# Reading side-chain swaps in a minibinder against a Lactobacillus DUF3284 protein

The target is a DUF3284 domain-containing protein from Lactobacillus, possibly a single domain of it: MRADTLTYRYVYQSPQNKLYQTLLDQQLKYFKYHDANITSLHEGDEISTNLKTKIRNLDSATTIKVTKIVPNKEFQLETHQPGDHNITQTFKFDKNVNGKNELVYSEQTNIKTVRGQSYFFLTALLYKFFYNRGMKKKLQYLDKIALGVA

The starting design is a 94-residue minibinder: GLSEKFEQIFEILAELFELLAEIFKYLDKIDKDGADFPDFFKNTFGSDVDDEDDIAAFFFNYFSYLMQIFQQLMRELFSLLDELEDEDDDDDDD

Co-folded model of the target and the binder:
Amino acid sequence: MRADTLTYRYVYQSPQNKLYQTLLDQQLKYFKYHDANITSLHEGDEISTNLKTKIRNLDSATTIKVTKIVPNKEFQLETHQPGDHNITQTFKFDKNVNGKNELVYSEQTNIKTVRGQSYFFLTALLYKFFYNRGMKKKLQYLDKIALGVA
Amino acid sequence: GLSEKFEQIFEILAELFELLAEIFKYLDKIDKDGADFPDFFKNTFGSDVDDEDDIAAFFFNYFSYLMQIFQQLMRELFSLLDELEDEDDDDDDD
């Protein structure tokens, strides 16, 4: 398993166009919170965020940019953090090998770990465990909204 | 020195533990439309997130926010561990 890429696959129940639009609507609300001038999402739209714990602010130079919108097919975000750390989040909507509607979420980092690769691998396994559980819950919730059940 | 590095490591471990608790709270609460949000969530996105639709939208993005914090904390931890390993190798004698 490569430590710089995480993938989660989710078989969704709502129509593809409805789930895609629901994803964009949720992301638009998030972008508007950070920049009220954003009224619809376009490639190139960018917001600034700060990561913090209960103890401290981690860094003030984090940005999130919409890098790709392919209607009903693909949505992509890129987060830039200090030290040239990039995180690319991609949502792809297609059919899987069994013909079921599948959303493939991937997260790719450009972080190169020269010395701590064994520690990074163990951390990536723990990260992947929590990430898969959280993404499952998140995508199930999104699918419920798209179905009109929430 | 070493004492300062260990203190920094323990602080990051404490932050990681608190973050894991927030992740578990998120996993437990996602289906409730955010009616019982953790205090950290409210402090992060402000009190003006009171509309039920807006709360749901921010709760949806809260997990991504938490996982980005996790990544940053792990990067800091491994950087400190690398520094500690290098110092331990160099500082043996005298």
């Amino acid at each position: 398993m490569r430590a710089d890429t995480l993938t989660y696959r989710y078989v969704y129940q709502s129509p593809q166009n409805k789930l895609y639009q629901t994803l964009l609507d949720q992301q638009l609300k998030y972008f508007k919170y950070h920049d009220a001038n954003i009224t619809s999402l376009h490639e190139g739209d960018e917001i600034s965020t700060n990561l913090k714990t209960k103890i401290r602010n981690l860094d003030s130079a984090t940005t999130i940019k919409v890098t790709k919108i392919v209607p009903n097919k693909e949505f992509q975000l890129e987060t830039h953090q200090p030290g040239d750390h990039n995180i690319t989040q991609t949502f792809k909507f297609d059919k899987n090998v069994n013909g079921k509607n599948e959303l493939v979420y991937s997260e790719q980092t450009n972080i190169k770990t020269v010395r701590g690769q064994s520690y990074f691998f163990l951390t990536a396994l723990l990260y992947k465990f929590f990430y898969n559980r959280g993404m499952k819950k998140k995508l199930q919730y999104l699918d419920k909204i798209a179905l009109g059940v929430a | 020195g070493l004492s300062e590095k260990f203190e920094q490591i323990f602080e990051i471990l404490a932050e990681l533990f608190e973050l894991l608790a927030e992740i578990f709270k998120y996993l437990d609460k996602i289906d409730k439309d955010g009616a019982d949000f953790p205090d950290f969530f409210k402090n992060t996105f402000g009190s003006d997130v009171d509309d039920e639709d807006d709360i749901a939208a921010f709760f949806f993005n809260y997990f991504s926010y938490l996982m980005q914090i996790f990544q940053q904390l792990m990067r800091e931890l491994f950087s400190l561990l690398d520094e500690l390993e290098d110092e331990d190798d160099d500082d043996d004698d005298d």

The site includes aromatic-rich target helices, neighboring strands and a loop running from N50 to S60. The binder meets it mainly through helices 1 and 3. All structures and binding effects here are computed; none comes from an experiment.

Each round makes swaps in the parent, the best design so far. Swaps made together share one outcome, so individual explanations are inferences.

## Round 1: F58A/L73I

On helix 3, binder F58 rests against target Y30 and Y33, and L73 against target T53. What follows from a smaller side chain and a β-branched one?

Result: The variant ranks worse, and the parent stays. Its placement is too uncertain to read contacts, though alanine probably cannot replace the aromatic packing.

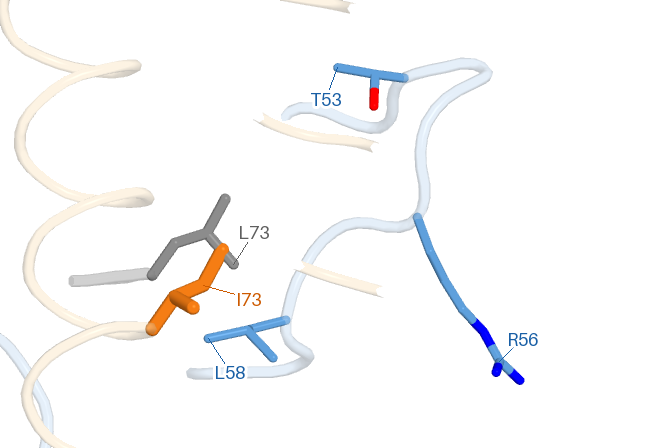
L73I near target T53, R56 and L58, with the old side chain gray, the new one orange and target residues blue. Throughout, dashed lines are the polar contacts of just the one model drawn; the discussion ignores those that don't recur across predictions.

## Round 2: F60Y/Q72R

Binder F60 lies against target L23, K138 and L142, while Q72 touches target L58. How do an added hydroxyl and a positive charge fare?

Result: Predicted affinity rises, making this the parent. The binder shifts, and Y60 hydrogen-bonds to target Q89. R72 bonds to the target's D59 backbone and leans on P82 and H85. Arginine's reach may suit this gap between loop and strand.

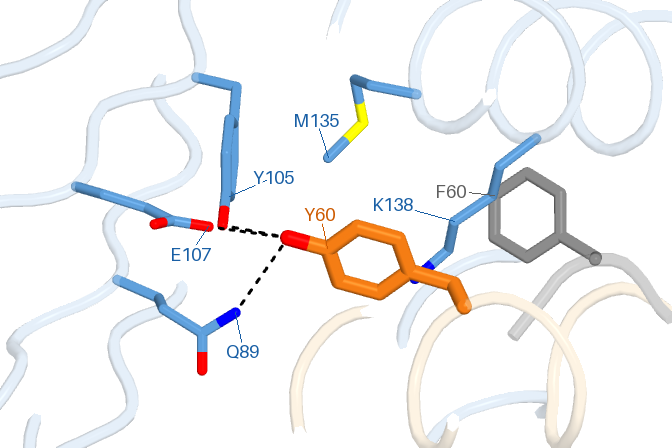
F60Y, with the old binder laid onto the new pose, near target Q89, M135 and K138.

## Round 3: Y62E/R75M

Binder Y62 touches target L51, and R75 hydrogen-bonds to target H85. What happens when one gains a charge and the other loses one?

Result: The pair gives a predicted gain and is carried forward. E62 hydrogen-bonds to target Y30, while M75 settles against target Y119 and F120. Flexible, nonpolar methionine plausibly suits those rings.

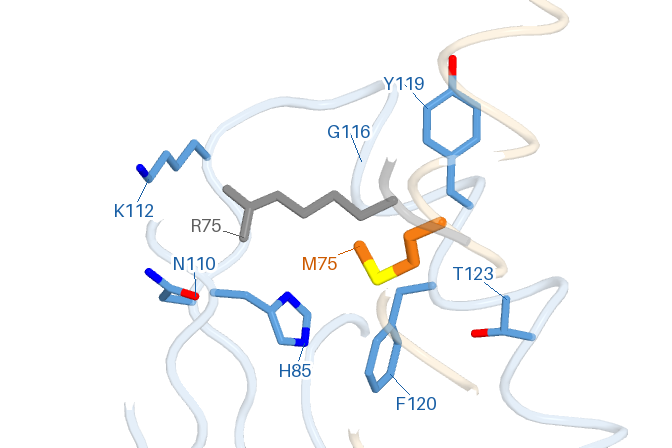
R75M among target H85, Y119, F120 and T123.

## Round 4: E11K/M74S

On helix 1, binder E11 forms a salt bridge with target R56 and a hydrogen bond with N57. On helix 3, M74 touches target T123. Do charge reversal and shortening matter?

Result: The ranking is about unchanged, and the parent stays. K11 only grazes target N57, while S74 still reaches T123. The salt bridge appears dispensable.

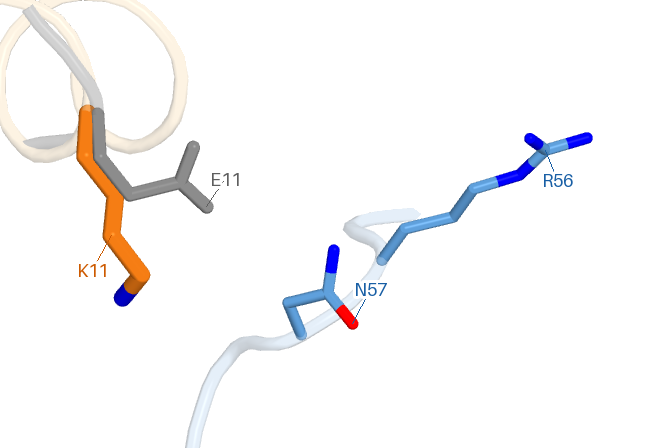
E11K beside target R56 and N57.

## Round 5: D54Q/R72E

Binder D54 pairs with target K29. R72 hydrogen-bonds to target Q81 and the D59 backbone. What does neutralizing one and reversing the other do?

Result: The predicted loss is large, and the swaps are dropped. No reliable pose emerges. Glutamate cannot donate arginine's hydrogen bonds, and glutamine cannot form a salt bridge, so either may contribute.

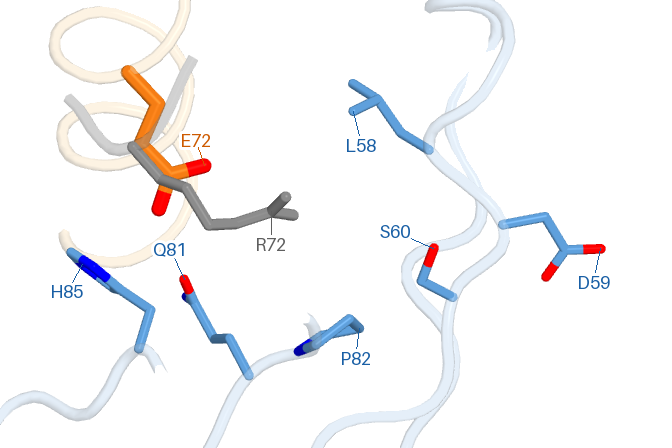
R72E near target D59, Q81, P82 and H85.

## Round 6: E18M/E52D

Binder E18 lies against target I55 and R56, while E52 just brushes target Y141. How do a nonpolar replacement and a shorter acid compare?

Result: Predicted affinity falls, so the parent stands. M18 touches only target I55, and D52 has no lasting partner. Other helix 1 contacts with the target loop disappear, suggesting that an acid near R56 helps seat this helix.

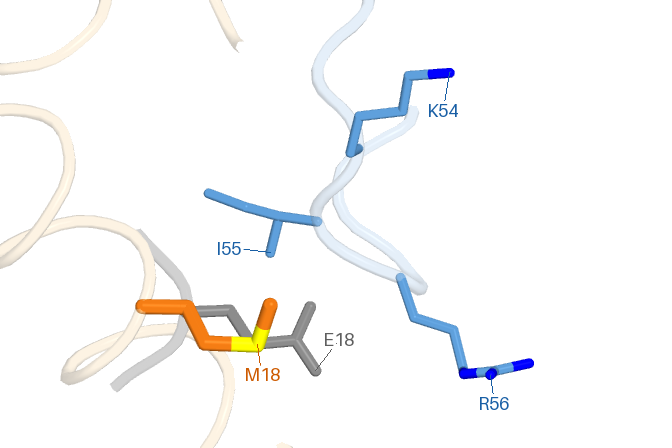
E18M beside target K54, I55 and R56.

## Round 7: F45L/M67H

Binder F45, on helix 2, touches target K52. M67 nestles among target Y127, F130 and Y131. What do leucine and histidine bring?

Result: The pair is predicted to destabilize the complex strongly and is discarded. L45 hardly reaches target K52. H67 gains a hydrogen bond to target E107 but loses F130. A polar ring may fit this aromatic cluster poorly.

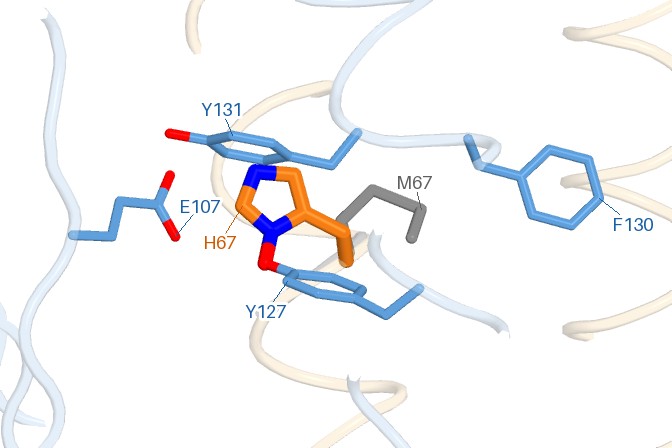
M67H among target E107, Y127, F130 and Y131.

## Round 8: R72W/F78A

Binder R72 links the target's D59 backbone to Q81, and F78 covers target Y119, L122 and T123. Can a ring be added at one position and removed at the other?

Result: This variant ranks far worse and is set aside. W72 bonds to the target's P82 backbone but gives up arginine's hydrogen bonds. A78 retains only target Y119. Lost polar links and reduced packing are both plausible causes.

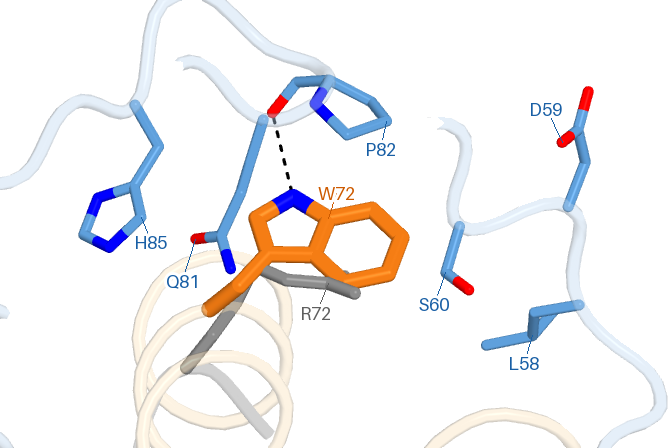
R72W near target D59, Q81, P82 and H85.

## Round 9: N61P/F78L/D82K

Binder N61 hydrogen-bonds to target Q27, F78 rests on the target helix around Y119, and D82 pairs with target R115. How does helix 3 respond to these swaps?

Result: The predicted effect is strongly negative, and the parent remains. The binder shifts, bringing P61 against target I87, Q89 and E107. L78 only skims target Y119, and K82 loses steady contact. Proline, lacking a backbone NH, may distort the helix.

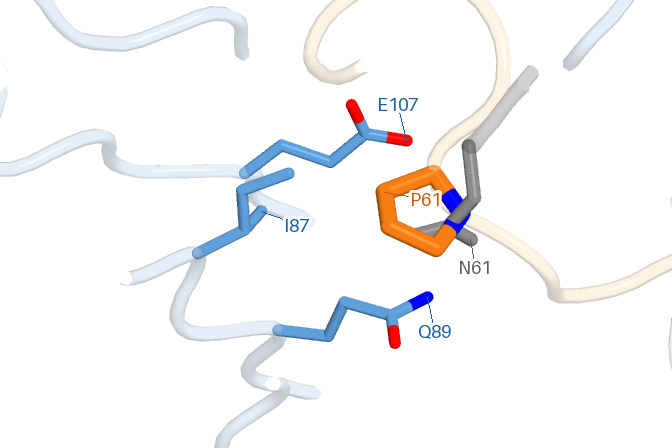
N61P, with the old binder laid onto the new pose, near target I87, Q89 and E107.

## Round 10: Y65L/S79K

Binder Y65 touches target Y30 and I64, while S79 touches target Y119. What comes of a smaller hydrophobe and a longer, charged side chain?

Result: The design ranks better and becomes the parent. L65 tucks against target N50, L51 and T62, and K79 keeps Y119. Binder Q68 gains a hydrogen bond to target Q89. Removing tyrosine's bulk may ease the fit.

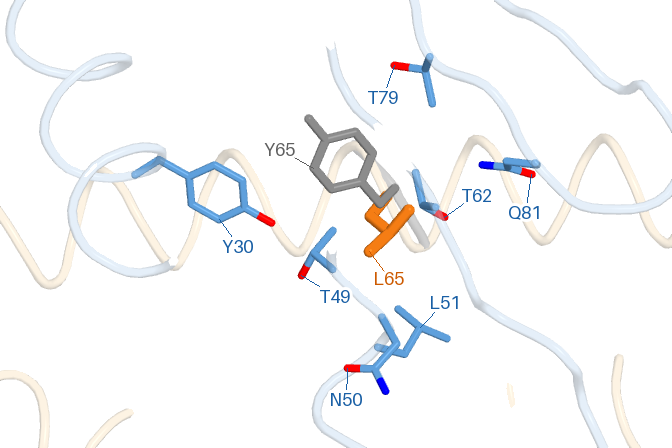
Y65L among target Y30, N50, L51 and T62.

## Round 11: F45L/Q68H/I69T

Binder F45 touches target K52, Q68 hydrogen-bonds to target Q89, and I69 contacts target L51, L58 and S60. How does this combination fare?

Result: The swaps are predicted to stabilize the complex and are kept. L45 retains target K52. H68 lies on target I87 and Q89 and bonds to E107, while T69 bonds to target Q81. These polar strand residues likely reward matching partners. Since F45L is tolerated here, M67H becomes the likelier cause of round 7's loss.

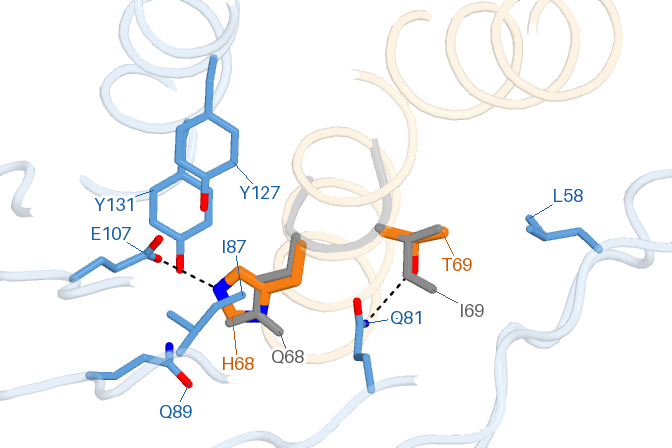
Q68H/I69T near target Q81, I87, Q89 and E107.

## Round 12: D31N/F63N

Binder D31 forms a salt bridge with target R133, and F63 sits against target Y131 and G134. Can asparagine serve at both positions?

Result: Predicted affinity falls sharply, leaving the parent in place. N31 still hydrogen-bonds to target R133, but N63 scarcely meets G134 and loses Y131. A large ring probably fills the space that glycine leaves open.

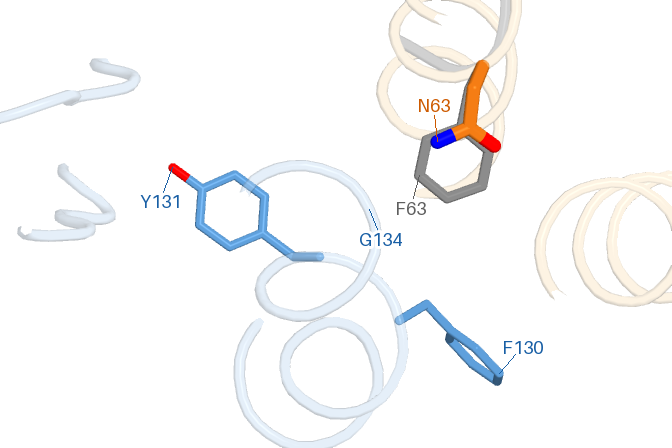
F63N beside target F130, Y131 and G134.

## Round 13: D82G/D86E

Binder D82 and D86 both pair with target R115, and D82 also hydrogen-bonds to target Y119. What if one side chain is removed and the other lengthened?

Result: The predicted effect is roughly neutral, so the parent stays. G82 makes only glancing contact, while E86 keeps its salt bridge. The remaining acid may suffice at this edge.

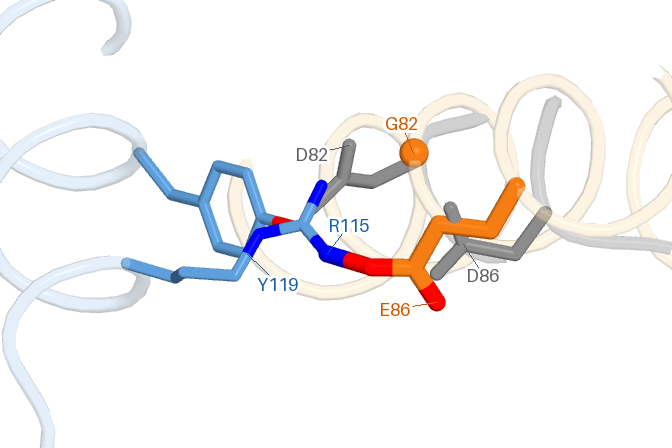
D82G/D86E near target R115 and Y119.

## Round 14: E18L/Y60F/E62S

Binder E18 pairs with target R56, Y60 lies along target K137, K138 and Y141, and E62 hydrogen-bonds to target Y30. What does reducing their polarity do?

Result: A large predicted loss rules the variant out. L18 keeps only target I55, F60 contacts target F91, M135 and K138, and S62 has no stable partner. The missing salt bridge and hydrogen bond may both matter.

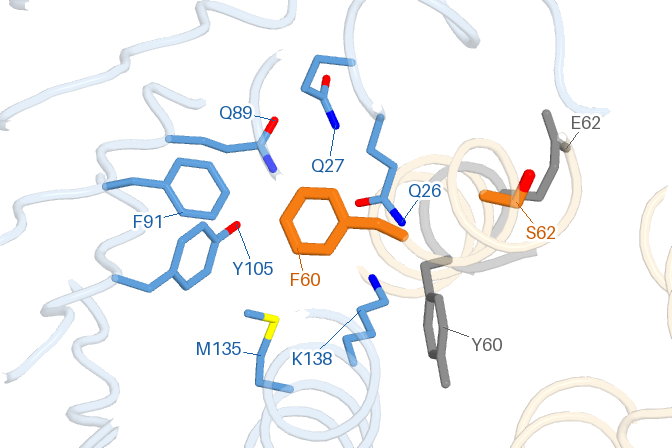
Y60F/E62S near target Q27, F91, M135 and K138.

## Round 15: L19G/E62D/K79Q

Binder L19 touches target I55, E62 bonds to target Y30, and K79 leans on target Y119. How do shorter side chains fare?

Result: The design ranks far worse and is dropped. D62 preserves the bond to target Y30, but G19 and Q79 lose their contacts. Glycine may also weaken helix 1, so the shorter acid need not be responsible.

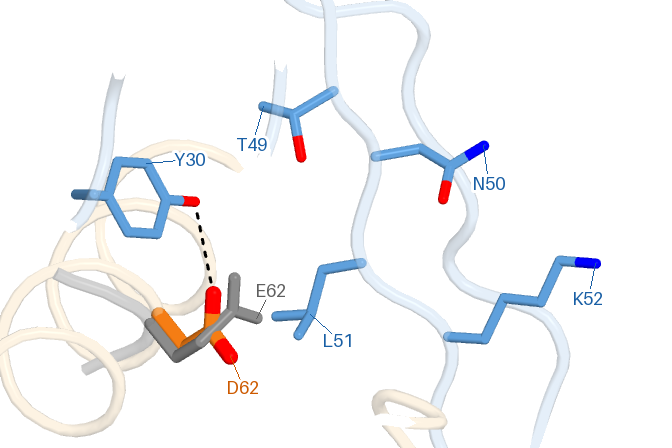
E62D near target Y30, L51 and K52.

## Round 16: I23L/L65N/Q71M

Binder I23 grazes target F130, L65 meets target N50, L51 and T62, and Q71 hydrogen-bonds to target H85 and T109. What does redistributing polarity achieve?

Result: Predicted affinity holds about level, and the parent is retained. L23 sits more firmly on target F130, and N65 keeps only L51. M71 loses the hydrogen bonds but still touches target F120, T123 and Y127. Gains and losses may cancel.

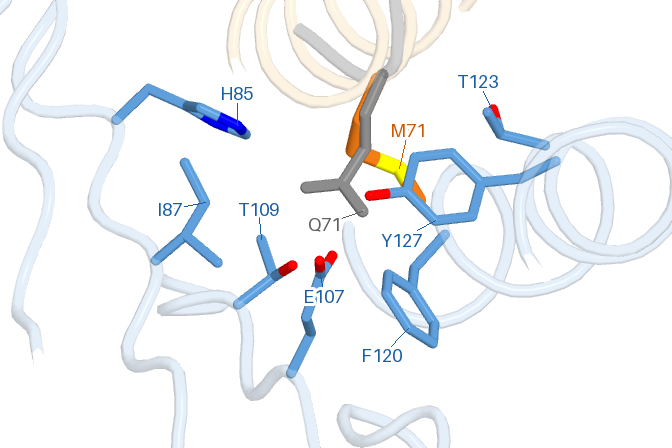
Q71M among target H85, T109, F120 and Y127.

## Round 17: F58L/F70V

Binder F58 contacts target Y30 and Y33, and F70 contacts target L126. Can aliphatic side chains replace these rings?

Result: The predicted effect is strongly negative, and neither swap is kept. L58 still touches both tyrosines, but V70 loses target L126. Valine's short reach and poor helix propensity may contribute, as may weaker packing at 58.

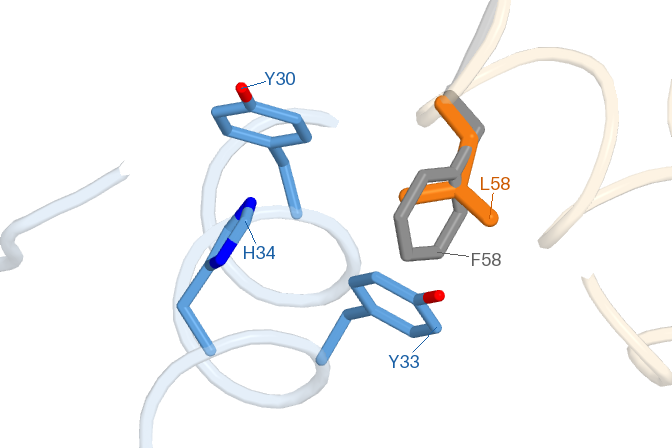
F58L beside target Y30, Y33 and H34.

## Round 18: F24V/D33E

Binder F24 touches target F130, and D33, in a loop, pairs with target K137. What follows from shrinking one and extending the other?

Result: The variant ranks about the same, and the parent stays. Neither new residue holds a contact. Binder I23 now rests on target F130, perhaps compensating.

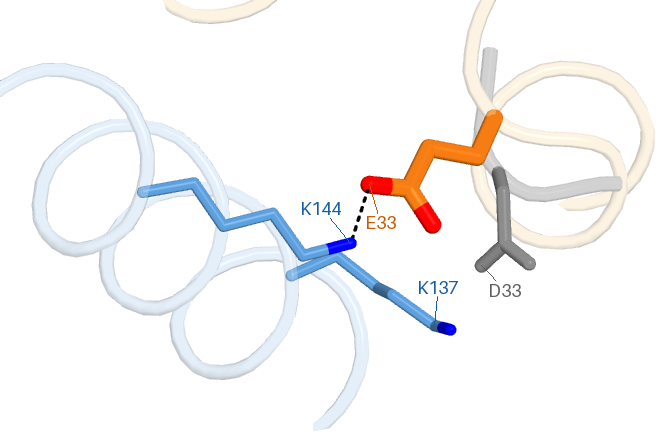
D33E near target K137 and K144.

## The final design

The best design comes from round 11 and ranks far better than the start, with a confidently predicted interface. It carries F45L/F60Y/Y62E/Y65L/Q68H/I69T/Q72R/R75M/S79K.

Its sequence is: GLSEKFEQIFEILAELFELLAEIFKYLDKIDKDGADFPDFFKNTLGSDVDDEDDIAAFFYNEFSLLMHTFQRLMMELFKLLDELEDEDDDDDDD

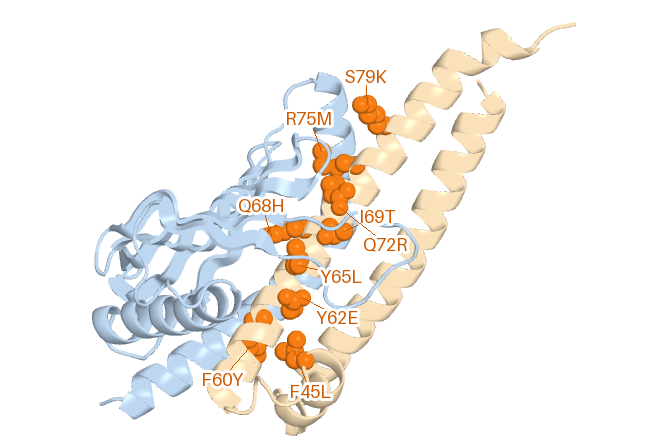
The final complex, with the target pale blue, the binder pale orange and side chains that differ from the start as orange spheres.

## What this target wants

The predictions favor a helix 3 that presents large hydrophobes to the target's helices: binder F58 to Y30 and Y33, F63 and M67 to the Y131 region, F70 to L126, and M75 and F78 to Y119. Toward the target's strands, they favor hydrogen-bonding partners: binder H68 for E107, T69 for Q81, and R72 for Q81 and the loop backbone at D59. Binder Y60, E62 near target Y30, and E18 near target R56 also feature in the favored design.

The predictions disfavor variants that shrink the helix 3 phenylalanines, make 63 or 67 polar, replace R72 or E18, or introduce P61 or G19. Binder positions 11, 24, 33 and 74 look more tolerant, as does 82 when an acid remains at 86. These preferences all rest on combined swaps, so each is an inference about the individual position.